The binder covers a mostly helical surface of a MarR family transcriptional regulator, where leucine and isoleucine side chains lie among polar and charged ones. It is a minibinder of 93 residues. All structures and outcomes here are computed, with each verdict resting on a predicted interface and none on a laboratory measurement.

The target sequence is: MRYSHPKLRRINHLISELDHIYHEAALSFKLTDSEFSILYTLCVEGDGCALNQLVQYAALPKQTVNSALRKLEEGKIITLTLNGKRKKNVNLTKLGQELCLKTVIKVIELENSIFLLWGEEKSDRYIEETREYNNLMQEGLNNICKSN

The starting binder is: SKYSKEEIKAIIAQAYGYTKAILNLLKNISEEEKEKIKELAKLLKKAYENVKDKEKFKKVLKEVFELGKEIKSLPEHAKEQVEFLEKLYKEMN

Co-folded model of the target and the binder:
């Protein structure tokens, strides 16, 4: 007998399938998952993204992001610029923009096409239900952990 | 053809979005080429809106690939999308 609500197993399988789809895309583009995530985030959030925002939105450990950025900088894909005393912005170079058009932009525009096909109401419902799930998880985990 | 109307709509939506991304990311395109790319995006949106009207859709698809072939600065992926739409047009005849 399985210990779970029937829908939990279904959603877990869907999440795993989606993770695999993105991983296979990264492999096909000859990018690590970290490089894919960083380039993806730069394109979605905008060029010149602050390093701390990049760490937050890519949902990767800071050391993982820093290591991948070092490699991308060595490859002339990105540059780092100062936007204050201790803050860095991450910028795509011209070579980085061309790389994104061959890789992550294809995936982003696939994702955008799904929202276009769904239309505004279905897209907004998907976003709201996802937000509500995440909020309930966060609220519940705060109570369980007691060490917020 | 071997593609459903929903599959065709998805392919055109991707091409529309990708064509707009070209304008946002490639900064060294001439103004003449930029105007052609803007027109290509408009035609792709029009094709998307008219998938169910066979005669209008065919006419718009022809405009799409004819303009797309004139644009020298199209990235390879966009050229492939244009070539797919030309193949689709020919299969409809």

The binder's first helix supplies most of the contact, running along target L101, I105, L110, S113 and L117. Binder Y48 reaches target L116 and L117 from the second helix, and binder H77 meets target K106 from the fourth. Each trial makes replacements in the reference, meaning the best design so far, which at first is the starting binder. Residues belong to the binder unless marked as the target's.

Trial 1 makes A13I and S30D. A13, in the first helix, rests against target S113, while the loop residue S30 has no lasting partner. Is the variant predicted to bind more tightly than the reference? No, less tightly. I13 reaches target L116 as well as S113, and Q14 gains a hydrogen bond to target S113, but Y48 loses target L116. D30 stays out of contact. The branched isoleucine may displace a useful neighbour, though the pair leaves the blame unsettled.

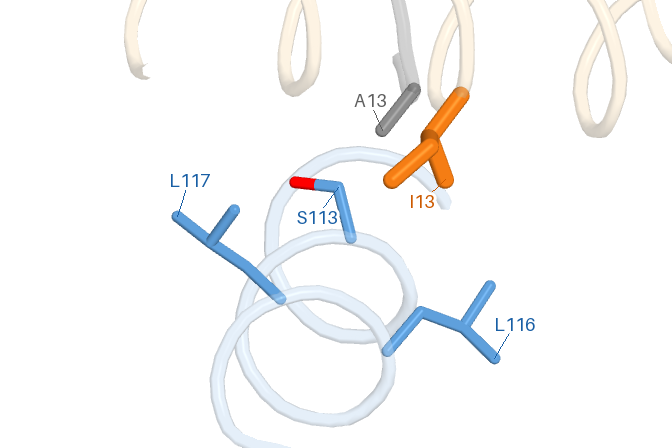
A13I is shown beside target S113, L116 and L117, with the old side chain gray, the new one orange and target residues blue. Here and below, any dashes link polar atoms that lie close in one sampled model; a bond that most other predictions lack is treated as absent in the text.

Trial 2 combines A13M, at the same alanine beside target S113, with H77E, at the histidine lying against target K106. Does the pair help, hurt or leave predicted binding unchanged? It hurts greatly. The binder can no longer be placed reliably on the target. Methionine may be too long for its space, and glutamate, although opposite in charge to lysine, may be repelled by nearby target E109.

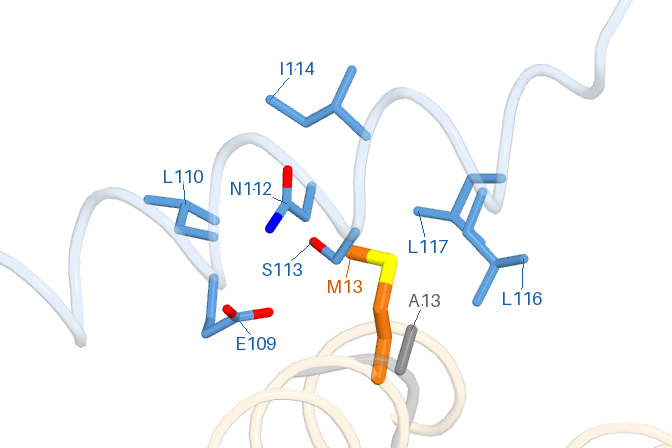
A13M is shown near target S113, L116 and L117, with the variant laid onto the earlier design's pose.

Trial 3 makes G17A and Y48A. G17, in the first helix, grazes target E109, and Y48 covers target L116 and L117. How does this variant compare with the reference? It probably underperforms by a wide margin, and no dependable arrangement emerges. Removing an aromatic ring from two leucines could sacrifice hydrophobic burial, while a methyl group at position 17 could crowd the helices. Either might suffice.

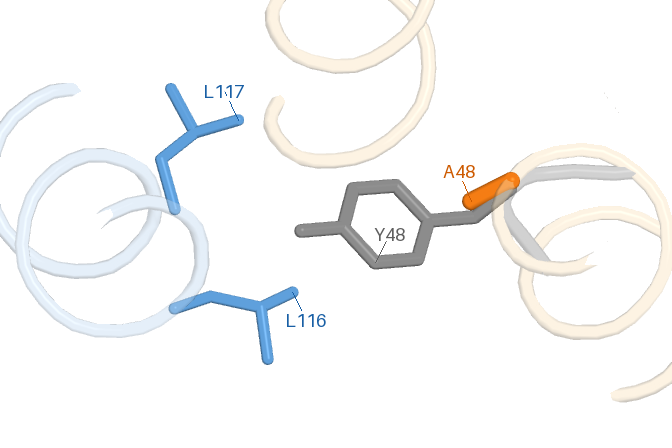
Y48A is shown beside target L116 and L117, with the variant laid onto the earlier design's pose.

Trial 4 pairs E6N with G17S. E6, early in the first helix, only brushes target L117, as G17 does target E109. Is the predicted effect on affinity positive, negative or null? Negative. N6 remains marginal, while S17 meets target E109 and hydrogen bonds to target N112. A13, Q14 and A21 also gain contacts. These gains do not explain the decline, and they show that an interface can touch more yet fare worse.

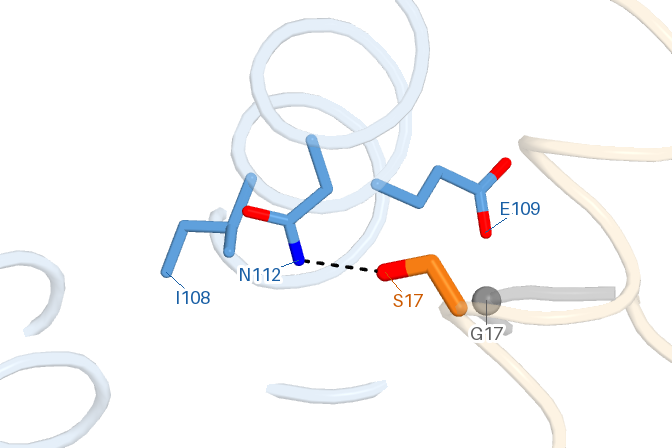
G17S is shown with target I108, E109 and N112.

Trial 5 makes K20A and L25F, both in the first helix. K20 has no regular partner, and L25 lies against target L101 and I105. Is tighter binding expected than with the reference? Yes, and this variant becomes the reference. The binder shifts, and F25 keeps the leucine's partners while adding target C43, L92, Q97 and C100. A20 just grazes target N112. Y16 now meets target L116, A21 meets target I108, and the G17 backbone hydrogen bonds to target N112, although K9, Q14 and Y18 give up some packing. The larger ring plausibly fills a mostly hydrophobic pocket, but shortening the lysine may also let the helix settle, so neither replacement earns sole credit.

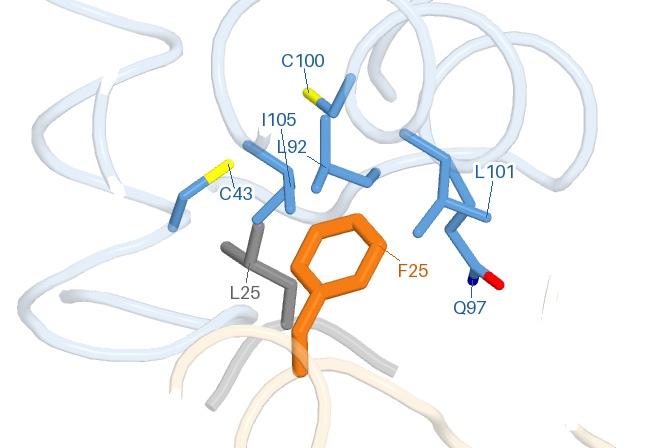
L25F is shown among target C43, L92, Q97, C100, L101 and I105, with the old binder laid onto the new pose.

Trial 6 makes Y16F and Y18F in the first helix. Y16 leans on target L116, while Y18 touches target I105 and E109 and hydrogen bonds to the backbone of target L101. Are these replacements helpful, harmful or neutral in the prediction? Very harmful. The binder's position becomes uncertain. Both rings survive and only their hydroxyls go, so losing the Y18 hydrogen bond is the likeliest cause, although Y16F may contribute.

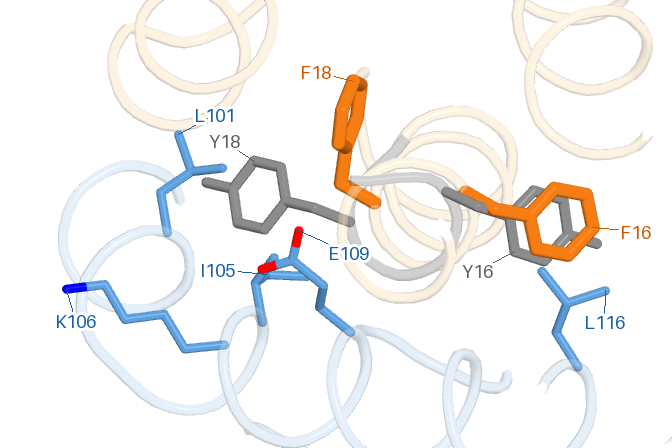
Y18F and Y16F are shown with target L101, I105, K106, E109 and L116.

Trial 7 joins F25Y to H77F. F25 occupies the pocket around target C43, L92 and C100, and H77 touches target K106 and now hydrogen bonds to target E109. How does the variant fare against the reference? It probably falls far short, with no trustworthy placement. Tyrosine may bury a hydroxyl without a partner, and phenylalanine at position 77 cannot supply the histidine's hydrogen bond.

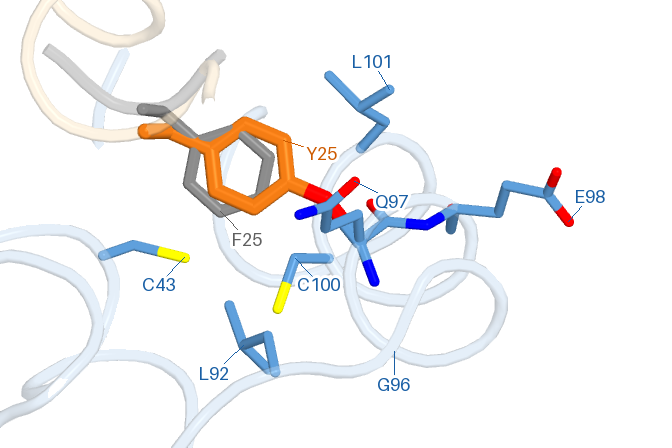
F25Y is shown near target C43, L92, Q97, C100 and L101.

Trial 8 makes H77R alone, replacing the histidine that contacts target K106 and E109. Is the modelled change in affinity positive, negative or null? Negative. R77 forms a salt bridge with target E109 but leaves target K106. Y16 and N24 gain contacts, yet A13 loses target S113, and both the Y18 hydrogen bond and the P75 contact with target L101 disappear. Accommodating the longer arginine seems to disturb more than its salt bridge repays.

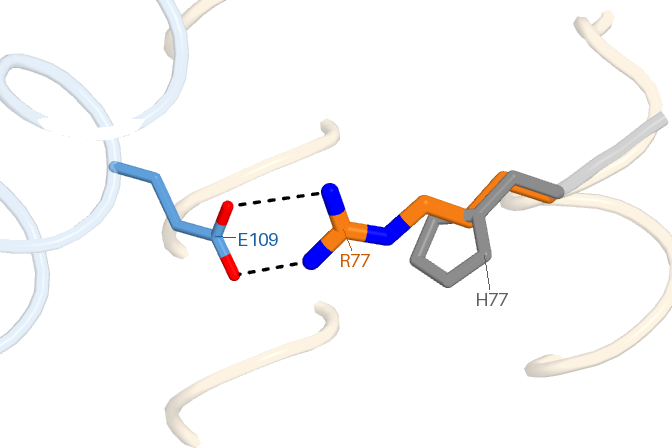
H77R is shown with target E109, the old binder being laid onto the new pose.

Trial 9 makes A13I by itself, at the alanine facing target S113. Does the prediction have it binding more tightly than the reference? No, far less tightly, and the complex has no well-defined arrangement. This time isoleucine alone is responsible. Together with trials 1 and 2, the result suggests that the helices approach too closely here for a bulky side chain.

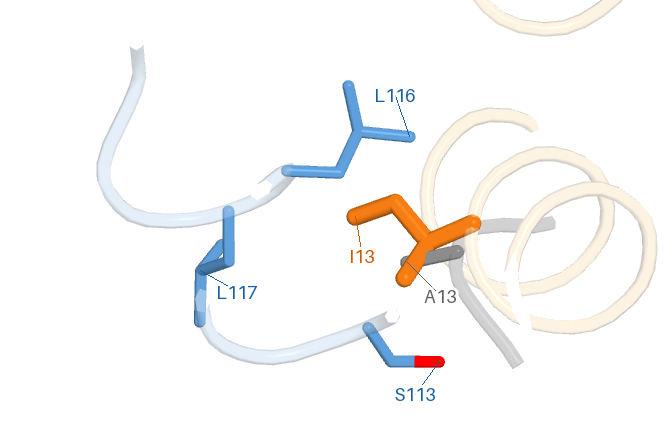
A13I is shown next to target S113, L116 and L117.

Trial 10 makes A21V and F25Y. A21 sits against target I108, one helical turn from F25 in its pocket. Should the pair be rated as helping, hurting or neutral? It hurts predicted binding severely, leaving the binder without a reliable position. Both variants carrying Y25 fare badly, which casts suspicion on the hydroxyl, but neither isolates it. Valine is also wider than alanine and less suited to a helix.

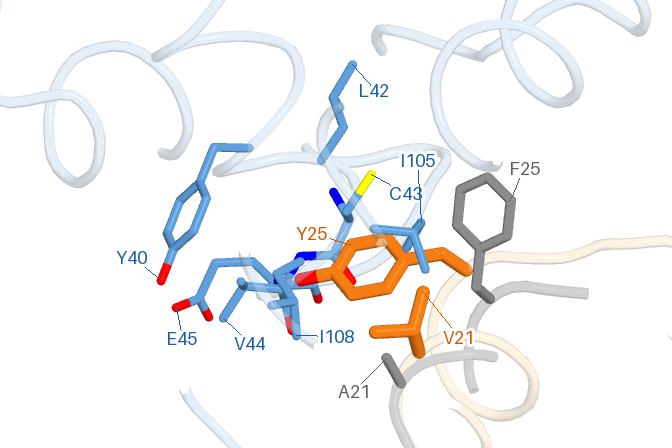
F25Y and A21V are shown near target C43, V44, I105 and I108, with the variant laid onto the earlier design's pose.

Trial 11 makes Q14L and Q81S. Q14, in the first helix, lightly contacts target E109 and S113, and Q81, in the fourth, hydrogen bonds to target E109. How does the result measure up to the reference? It probably does much worse, and its placement is unresolved. Leucine cannot hydrogen bond through its side chain and serine may be too short to reach, so the target's carboxylate could be left short of partners.

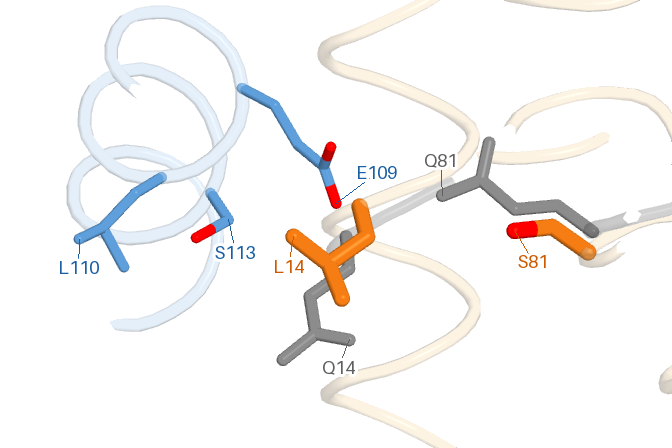
Q14L and Q81S are shown with target E109, L110 and S113, the variant being laid onto the earlier design's pose.

Trial 12 combines Y18N and F25S. Y18 bonds to the backbone of target L101, and both rings lie against target I105, with F25 extending into the pocket. Is the expected effect on affinity positive, negative or null? Strongly negative. No convincing complex is predicted. Two small polar side chains probably cannot cover the hydrophobic surface that the rings bury, though their separate costs are unknown.

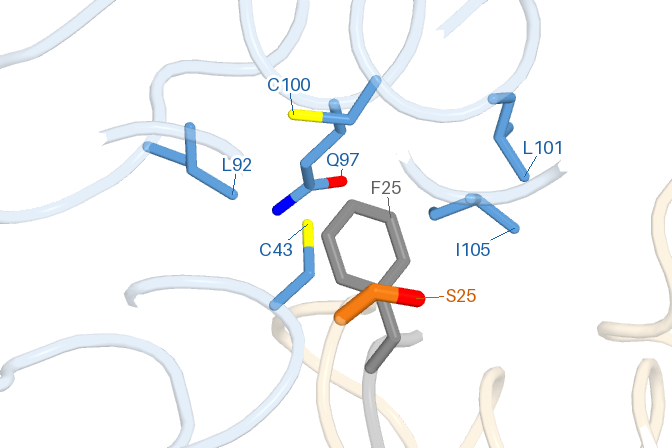
F25S is shown among target C43, L92, Q97, C100, L101 and I105.

Trial 13 makes Y16E and A21N, at residues resting on target L116 and I108 respectively. Is this variant modelled as binding more tightly than the reference? No, much less tightly. E16 finds no consistent partner, while N21 touches target I105 and hydrogen bonds to target E109. Some packing from the starting design returns, but G17 loses its bond to target N112 and F25 loses target L92. Polar groups facing hydrophobic partners appear to undo part of the fit gained in trial 5.

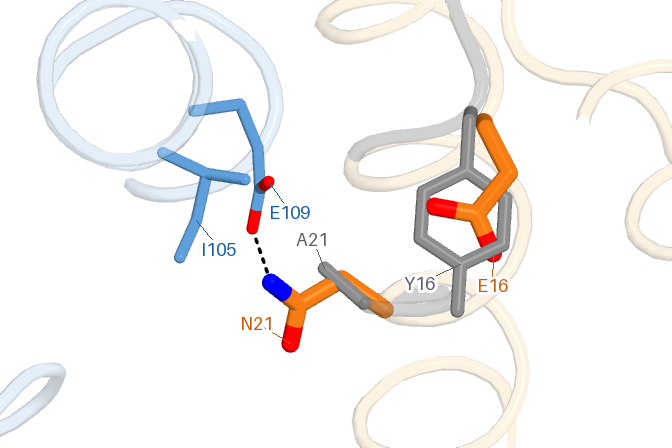
A21N and Y16E are shown with target I105 and E109, the old binder being laid onto the new pose.

Trial 14 makes Q81H and F84E in the fourth helix. Q81 hydrogen bonds to target E109, and F84 makes no sustained contact. Do the replacements help, hurt or do neither? They help in the prediction, and both pass into the reference. H81 keeps the bond to target E109, E84 stays clear of the target, and K45 loses target L116. The contacts do not explain the gain. A more rigid histidine might hold the bond better, but an indirect effect of E84 is also possible.

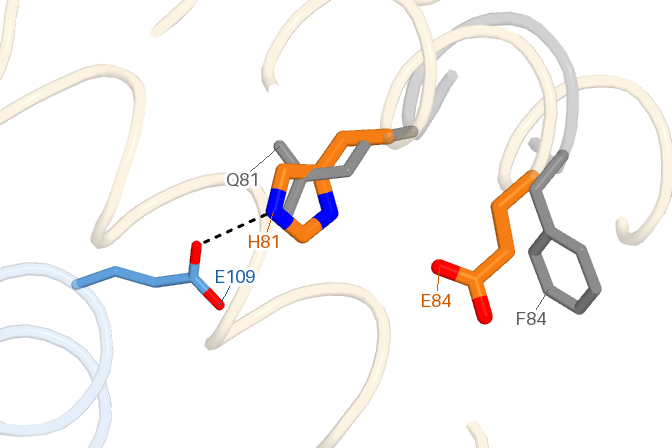
Q81H and F84E are shown with target E109.

Trial 15 makes G17S alone, at the glycine whose backbone hydrogen bonds to target N112. How does it perform beside the reference? It probably underperforms badly, and the binder has no settled position. With the backbone so near the target, even serine may be too large. This agrees in direction with trial 4, where the starting design accommodates serine but still fares worse.

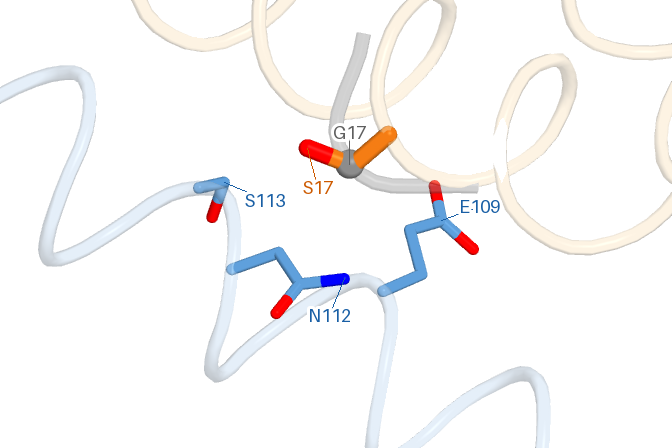
G17S is shown beside target E109, N112 and S113.

Trial 16 makes Q14H, replacing a glutamine that only skims target E109 and S113. Is the computed effect on affinity positive, negative or null? Positive, and the variant becomes the reference. H14 hydrogen bonds to target E109 and lies against target E109, L110 and S113. The gain belongs to this single replacement, probably because histidine offers both a nitrogen donor for the carboxylate and a compact, flat ring for packing.

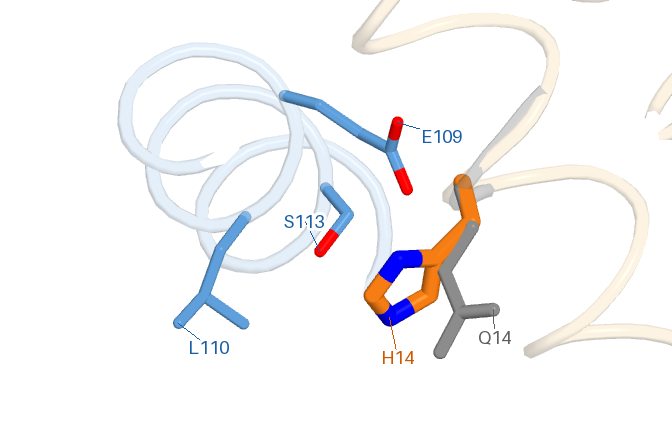
Q14H is shown with target E109, L110 and S113.

Trial 17 makes G17H, again where the binder's backbone bonds to target N112. Is it predicted to hold the target more tightly than the reference does? No, far less tightly. The prediction cannot place the binder with any assurance. Alanine, serine and histidine here all accompany worse outcomes, which suggests that close approach matters more than the helix stability a side chain might add.

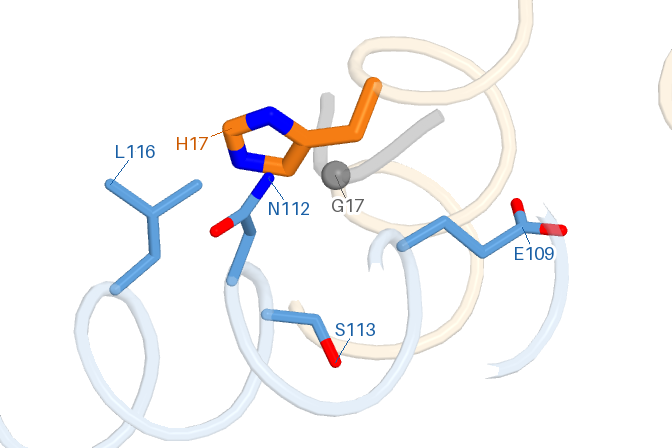
G17H is shown near target E109, N112, S113 and L116.

Trial 18 makes A13S and H14W. A13 now nestles against target S113, L116 and L117, while H14 bonds to target E109 and touches target L110 and S113. Is the pair helpful, harmful or neutral for predicted binding? Very harmful. S13 keeps only target S113, and W14 touches target E109 and L110 without the hydrogen bond. Farther along, Y18 loses target K106 and its bond to target L101, and L26 also leaves target L101. Tryptophan's bulk may lever the helix away, and serine may suit the leucines poorly, but their effects cannot be separated.

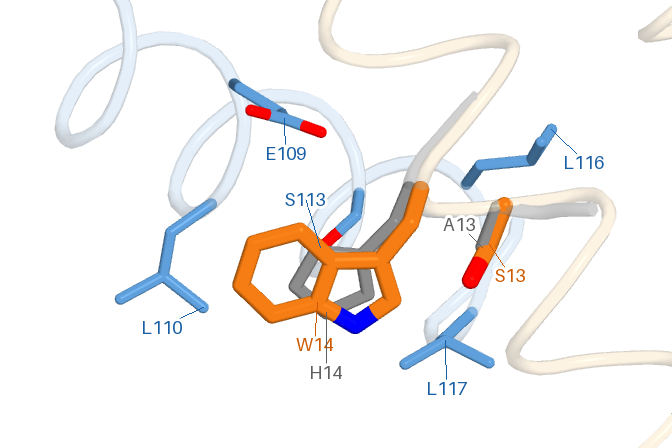
H14W and A13S are shown with target E109, L110, S113, L116 and L117.

The best design overall comes from trial 16. It carries Q14H, K20A, L25F, Q81H and F84E, has a confidently modelled interface, and is predicted to be far better than the start.

Its sequence is: SKYSKEEIKAIIAHAYGYTAAILNFLKNISEEEKEKIKELAKLLKKAYENVKDKEKFKKVLKEVFELGKEIKSLPEHAKEHVEELEKLYKEMN

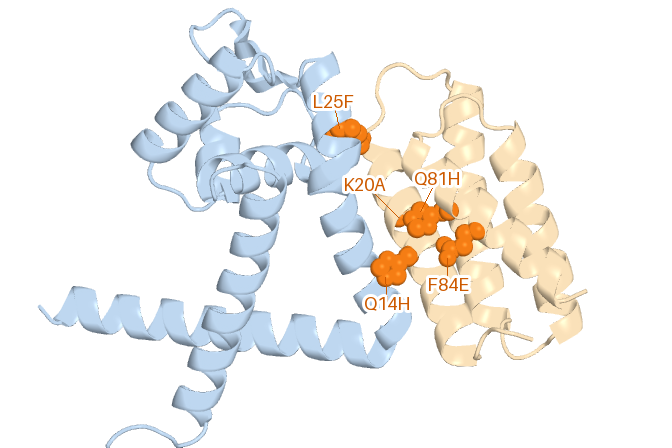
The whole final complex is shown with the target pale blue, the binder pale orange and the side chains that differ from the start as orange spheres.

The predictions favor a first helix that lies close to the target, with hydrophobic contacts at both ends of the site. At one end, phenylalanine at position 25 fills the pocket around target C43, L92 and C100, and tyrosine at 18 bonds to the backbone of target L101. At the other, Y16 and Y48 cover target L116, with Y48 also bonding to its backbone and reaching target L117. Along the helix, the favored residues are small: alanine at 13 and 21, and glycine at 17. Around target E109, the predictions favor compact hydrogen bond donors, here histidines at 14, 77 and 81.

They disfavor bulk at 13, every side chain tried at 17, and arginine at 77 despite its salt bridge. Less certainly, since the evidence comes from paired replacements, they also disfavor polar groups at 21 or 25, loss of the tyrosines, and leucine or tryptophan at 14.